# A helical minibinder against Meloidogyne graminicola galectin

Our target is galectin from Meloidogyne graminicola.

Target sequence: MKMIAIILLINWLSISIEAKYCNNPIVILNKTIPQIIDFVKIKYGKGLDNDKRIIIVGIPTNETNSFAVNLAEEGELFKTADVPFHFNPRFGYEQVVVRNSWTKSSGWGIEERYGGFPFAIDQPFILELFPISRRFPGLSIYINNKYFSSFRRYSFYEITQLEINGAIELSSITLCNGPRQPYEKK

Starting binder sequence: SAEIVASLITQIKETIKKIKKLIAAQEKKEKAGDADEETNKEFFDTLTALQLKLVYLQYKLSKNA

Backbone model:
């Protein structure tokens, strides 16, 4: 019955240009690792506000036991550029998703390791990063359309770079501009 | 076989296009106050499952090449 309803709905809408799943998307199909994406150079713009969303699709591989996704300010990551968001699934004897920040002034903060481990070697994932409101800045993290955790330490208004490194085969990166709230809110 | 996997990939891509159209229609309903939250969740769960399956099949093809 649901399949019939879906088919009828599709037929009714089949001619119209679709409303956006992701407003003004910038889709990056470059699969090279490590990869650094300069938000200013590709015209995504400086900063992550609640009108933006980052979608990363990839497959963890078993070469080095981890991969990382970093959001960084202008400069050289982990040297002259602060890294407000570091996301590091680790596949060693302890399987843990580490979240942290790195700043020029203080180095690494305290690791956040709670929330479980929704990753597997050779299995694809969809990671979505949703900026949280300006009043209480942070990121809401969704993996495979399920809430994983929030990360609230620094604002993301100065972010100009996305870096992906480590043991991952990258499928795509989509940079969205325009709010789509996560379906399952925190 | 590779032919069967390629045909399945094509079918999944077409179904993803259809689900994205359904999601777009639900966004219009939400703005009009008519959203069916259970149906919308079902569409996003279905989209996620199809995208994951698509990426997995493409990955397996690349490993067999």
């Amino acid at each position: 019955m649901k399949m019939i309803a879906i088919i009828l709905l599709i037929n009714w809408l089949s001619i119209s240009i679709e409303a956006k799943y992701c407003n003004n998307p910038i889709v990056i199909l470059n699969k090279t690792i490590p990869q650094i994406i300069d938000f200013v150079k590709i015209k995504y713009g400086k900063g992550l506000d609640n009108d933006k969303r980052i979608i990363i699709v990839g497959i963890p591989t078993n070469e080095t036991n981890s991969f990382a996704v970093n959001l960084a300010e202008e400069g050289e990551l982990f040297k002259t550029a602060d890294v407000p968001f570091h996301f590091n699934p680790r596949f060693g004897y302890e399987q843990v998703v580490v979240r942290n920040s790195w700043t020029k002034s203080s180095g690494w903060g305290i690791e956040e390791r709670y929330g479980g481990f929704p990753f597997a070697i050779d299995q694809p994932f969809i990671l979505e990063l949703f900026p949280i409101s300006r009043r209480f800045p942070g990121l809401s993290i969704y993996i495979n359309n399920k809430y994983f955790s929030s990360f609230r330490r620094y604002s993301f208004y100065e972010i100009t770079q996305l870096e992906i490194n480590g043991a991952i085969e990258l499928s795509s990166i989509t940079l969205c501009n325009g709010p789509r709230q996560p379906y399952e809110k925190k | 076989s590779a032919e069967i996997v390629a045909s399945l990939i094509t079918q999944i891509k077409e179904t993803i296009k259809k689900i994205k159209k359904l999601i777009a229609a639900q966004e219009k309903k939400e703005k009009a106050g008519d959203a069916d939250e259970e149906t919308n969740k079902e569409f996003f769960d279905t989209l996620t499952a199809l995208q994951l399956k698509l990426v997995y099949l493409q990955y397996k093809l690349s490993k067999n090449a």

The structures and effects we discuss all come from computational prediction, not measurement, and real binding may differ.

## Helix 1 and the contacts at target N145

We begin with A24G, in the binder's first helix, and predicted binding is essentially unchanged relative to the starting design, our baseline. The alanine has no steady contact with the target. With glycine, the pose shifts and the residue just grazes target I17. There seems to be little here to lose, and we keep the alanine.

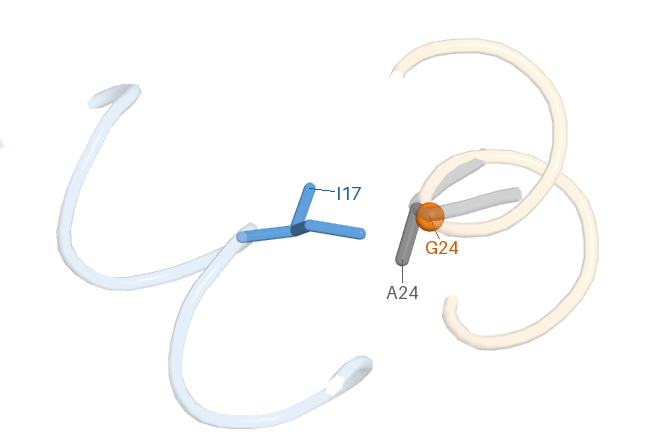
A24G near target I17, with the old side chain in gray, the new one in orange and target residues in blue. Throughout, dashed lines are the polar contacts of just the one model drawn; the text counts only contacts that most of the models share.

The D45F variant, altered in helix 2, is predicted to bind far worse. The aspartate hydrogen-bonds to N145, in a target loop, whereas with phenylalanine we get no reliable placement of the binder. A phenyl ring cannot make that bond and needs more room, so I infer that this spot suits a small polar group. D45 stays.

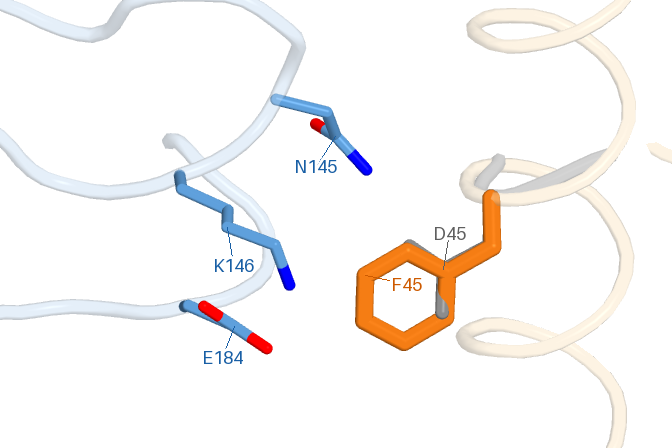
D45F laid onto the baseline pose, beside target N145, K146 and E184.

Carrying T48I, the modelled complex appears less stable than the baseline. The threonine rests against target N144 and N145, but isoleucine keeps only N145. As the pose shifts, binder F44 picks up target K20 and binder L47 loses target Y21. A larger, wholly nonpolar side chain may sit poorly against two asparagines, and we keep the threonine.

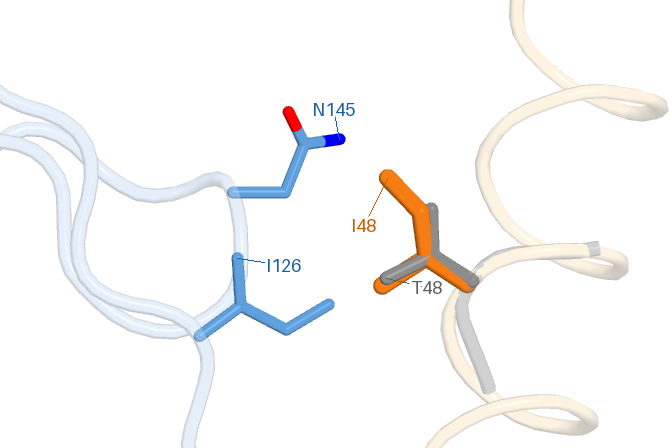
T48I with target I126 and N145.

## Around binder positions 44 and 59

Now take E42Y with F44L, both in helix 2: predicted binding is about level with the baseline. Position 42 trades a salt bridge with target K2 for packing against target I6. Position 44 gives up target Y21 and R180 and only brushes N145, while binder L47 loses Y21 in the shifted pose. Gains and losses may cancel, and neither substitution is carried forward.

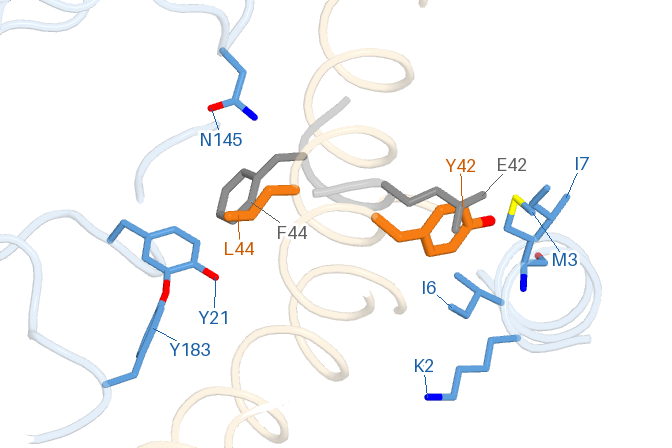
E42Y and F44L among target K2, I6, Y21, N145 and Y183.

The design with K20E, F44W and Y59R is expected to bind better. In helix 1, the lysine hardly reaches target E18, while the glutamate forms a salt bridge with target K20 and a hydrogen bond with target Y21. The broad ring of W44 keeps target Y21 and exchanges R180 for Y183.

Now look at position 59. Tyrosine lies against target I59, D122 and E169 and hydrogen-bonds to D122. Arginine keeps I59 and forms salt bridges with both acids, a natural match for its long stem and charged tip. The pose shifts too, bringing binder E27 onto target P182 and giving binder Q51 a hydrogen bond to target E18. We cannot divide the credit from this comparison, and all three substitutions enter the new baseline.

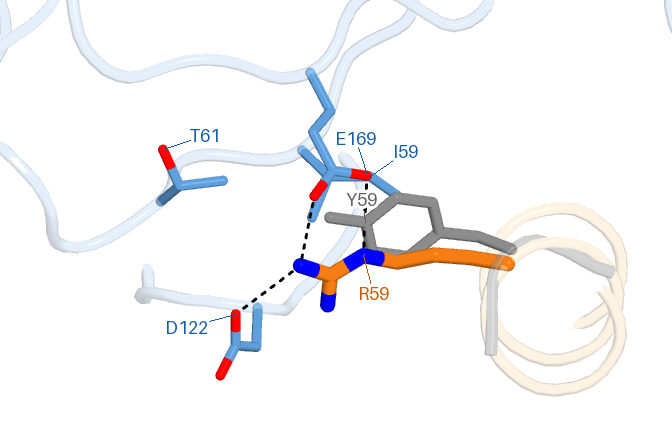
Y59R with target I59, T61, D122 and E169.

With W44Y, L52I and R59K, the computed complex looks far less stable than that baseline, and no dependable pose emerges. These sound like conservative substitutions, but consider what they replace. W44 spans two target tyrosines, R59 bridges two target acids, and L52 nestles among target P124, F125, I126 and N144. A smaller ring, a more compact charged tip or a differently placed branch could each spoil a fit. We cannot say which does, and we keep none.

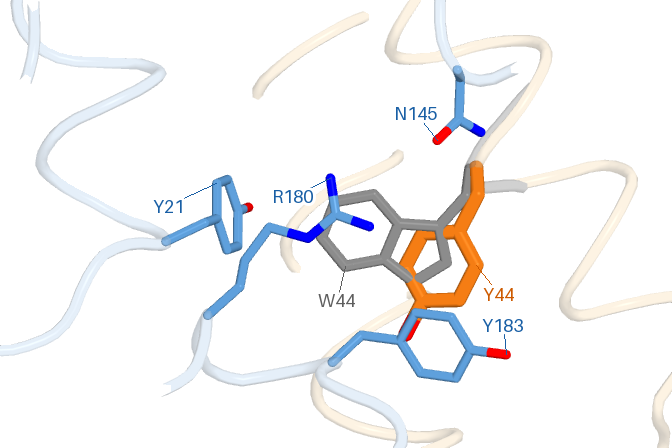
W44Y laid onto the baseline pose, near target Y21, N145, R180 and Y183.

## Along the binding face of helix 2

For E37P, Q51K and S62L together, the prediction is weakened binding. Position 37 has no steady target contact before or after. Q51 lies against target I17 and I126 and hydrogen-bonds to E18, whereas lysine only skims all three. L62 loses the serine's contact with target I7.

In the shifted pose, binder E20 and E27 find target I17 and Y21, respectively, but lose their links to K20 and P182. Looser contacts may explain the decline, as may a proline straining the helix. The baseline stands.

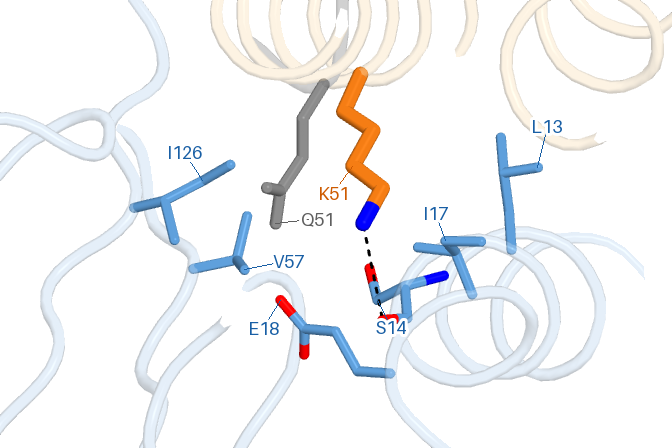
Q51K with target I17, E18, V57 and I126.

The variant combining W44F, Q51K and Y56A is predicted to bind far worse, and it cannot be placed with any certainty. It shrinks the ring that meets target Y21 and Y183, replaces the glutamine bonded to target E18, and removes the ring lying on target P124. Several weakened supports could add up, but no single substitution is isolated. We set all three aside.

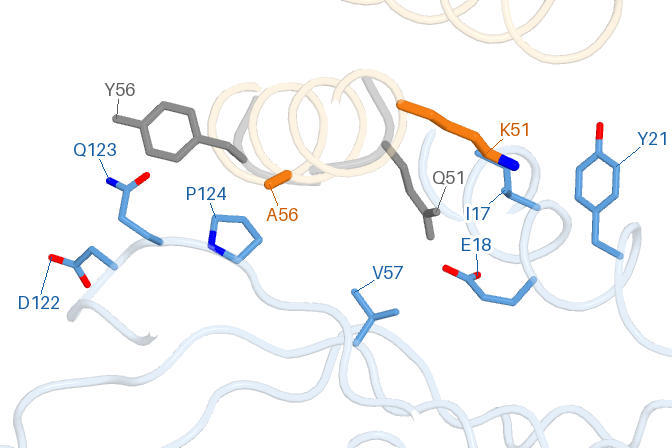
Q51K and Y56A laid onto the baseline pose, near target I17, E18, Q123 and P124.

Carrying L52Y and A65Q, the modelled complex appears far less stable than the baseline, again without a trustworthy pose. A65, at the binder's tail, makes only glancing contact with target M3, while L52 fills the site around target P124, F125, I126 and N144. I suspect the tyrosine is too bulky there, although the pair leaves that unproven. Both original residues stay.

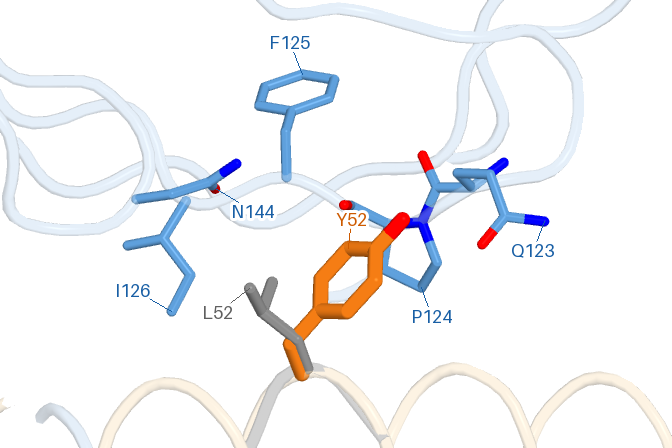
L52Y laid onto the baseline pose, among target P124, F125, I126 and N144.

## The interface edge and the acidic patch

With E30R, in helix 1, predicted binding improves relative to the baseline. Neither side chain has a steady target contact in this comparison. Elsewhere, binder V5, I9 and I12 gain packing on target M3, I6 and I10, respectively. Meanwhile the binder loses the E20 salt bridge, the E27 contact with target P182 and the Q51 contact with target I17.

The charge reversal may help helix 1 settle against the target's hydrophobic N-terminal helix, but no direct contact explains the gain. R30 joins the baseline.

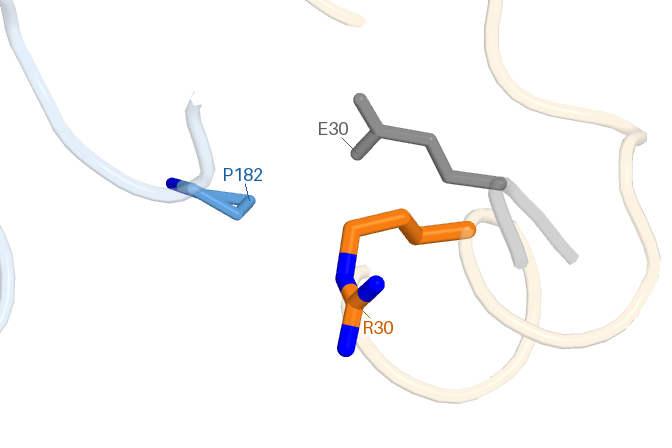
E30R near target P182.

The N40L and R59Y variant is expected to bind worse. Position 40 has no steady contact either way. Tyrosine at 59 packs against target I59 and E169 and hydrogen-bonds to D122, but both salt bridges disappear. The shifted pose restores some contacts and adds one between binder Y56 and target Q123, while binder V5, I9 and I16 lose packing on the target helix.

This fits a preference for arginine beside the two acids, though N40L may contribute. We keep N40 and R59.

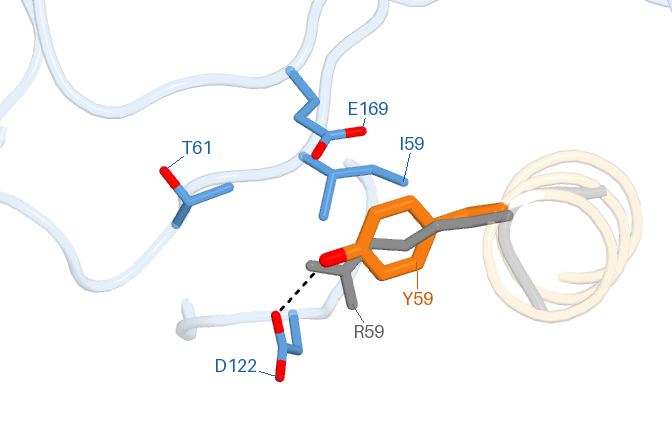
R59Y with target I59, T61, D122 and E169.

## Where helix 2 and the tail meet the target helix

Carrying D45N and Q51R, the computed complex appears more stable than the baseline. Asparagine preserves the hydrogen bond to target N145, so that bond does not need a negative charge. Q51 rests on target I126, whereas arginine lies along target I17 and forms a salt bridge with E18. Helix 1 also adjusts, with binder I12 gaining target I6 and binder I19 moving from I17 to L13, although a few other contacts go.

The salt bridge is a plausible source of the gain, but the substitutions come as a pair. Recall that lysine at 51 only skimmed these residues, so arginine's reach and shape may matter as well as its charge. Both substitutions enter the baseline.

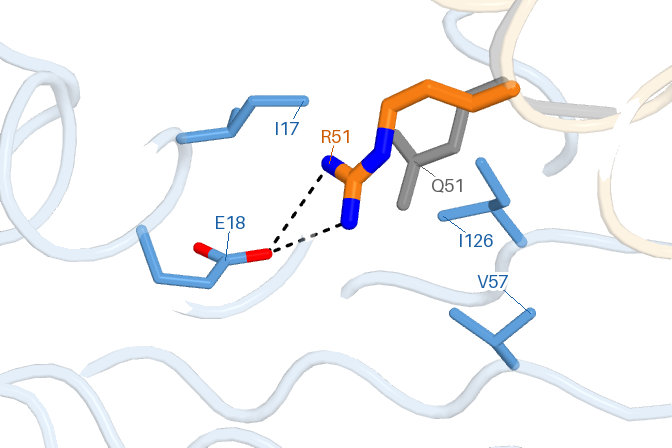
Q51R with target I17, E18, V57 and I126.

For S62Y, late in helix 2, predicted binding is about the same. The serine now scarcely meets target M3, and the tyrosine packs against target I7. That extra hydrophobic contact brings no clear benefit, so S62 stays.

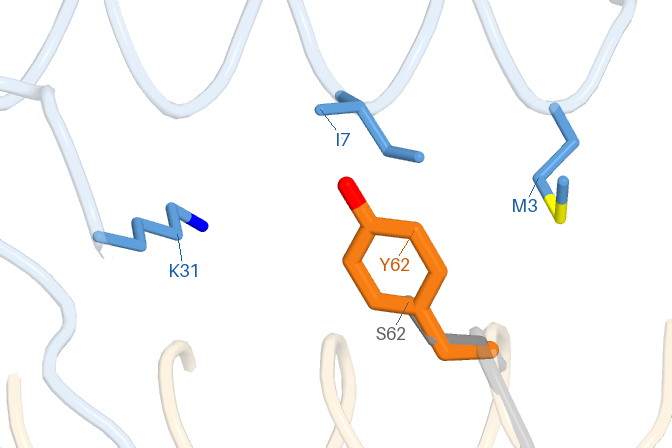
S62Y with target M3, I7 and K31.

The design with L47Y and L52R is predicted to bind worse. Y47 keeps the leucine's contact with target I17, adds Y21 and hydrogen-bonds to the I17 backbone. R52 hydrogen-bonds to target N144 and the P124 backbone and still packs against P124, I126 and N144, but it loses F125. Helix 1 exchanges several contacts as well.

Why would extra hydrogen bonds fail to help? One possibility is that burying a charge in this largely nonpolar site costs more than the bonds repay, although L47Y could share the blame. We keep both leucines.

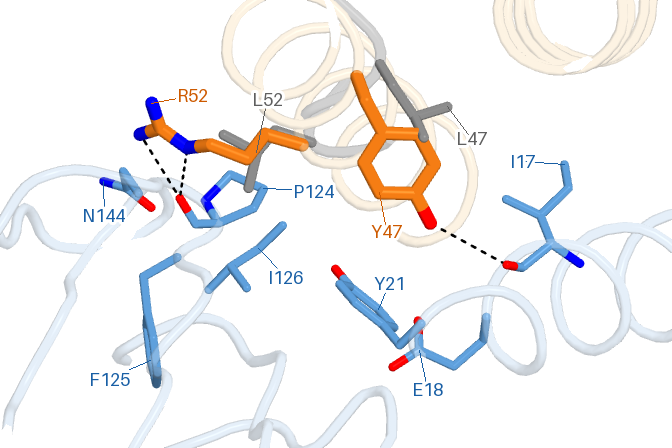
L47Y and L52R with target I17, Y21, P124, F125, I126 and N144.

With A65W, the modelled complex looks about as stable as the baseline. Alanine already packs against target M3, and tryptophan adds K2. Contacts between two chain ends may be too mobile to contribute much, and the alanine stays.

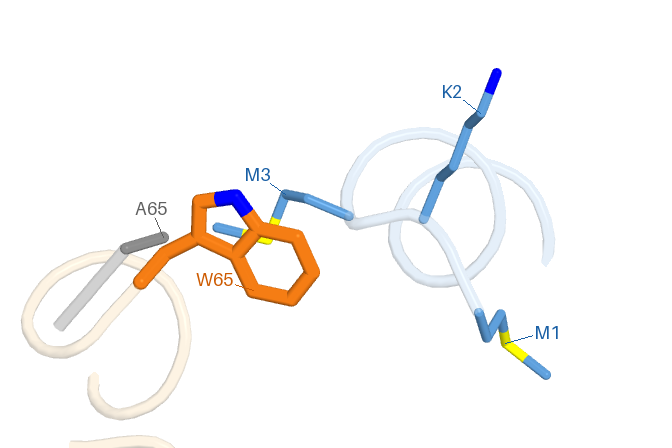
A65W beside target M1, K2 and M3.

## What this galectin wants from a binder

Our best design carries K20E, E30R, F44W, D45N, Q51R and Y59R. It is predicted to bind far better than the starting design, and its interface is modelled with confidence.

Final binder sequence: SAEIVASLITQIKETIKKIEKLIAAQEKKRKAGDADEETNKEFWNTLTALRLKLVYLQRKLSKNA

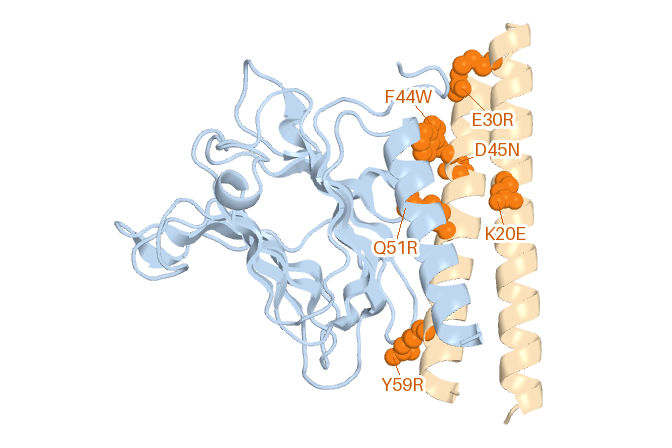
The whole final complex, with the target in pale blue, the binder in pale orange and the side chains that differ from the start as orange spheres.

The predictions favor a hydrophobic center on helix 2, with leucine at 52 against target P124, F125 and I126. Binder V55 and Y56 extend that surface, and L47 meets target I17. From helix 1, binder I9, I12, I16 and I19 cover target I6, L9, I10 and L13, though these positions, like 55, are never varied.

Around that center, they favor arginine at 59 for target D122 and E169, arginine at 51 for target E18, and tryptophan at 44 against target Y21 and R180. Each arrives with other substitutions, so its individual worth is uncertain. Near target N144 and N145, small polar side chains fit best: asparagine or aspartate at 45 and threonine at 48. Arginine at 30 helps on its own and rests on target P182 in the final model, though its benefit may be indirect.

The predictions argue against larger hydrophobic residues at 45 and 48. They also caution against replacing L52 or using lysine at 51 or 59, since every such design fares worse, always alongside other changes. Aromatic rings at 62 and 65 add contacts without a clear gain in predicted binding.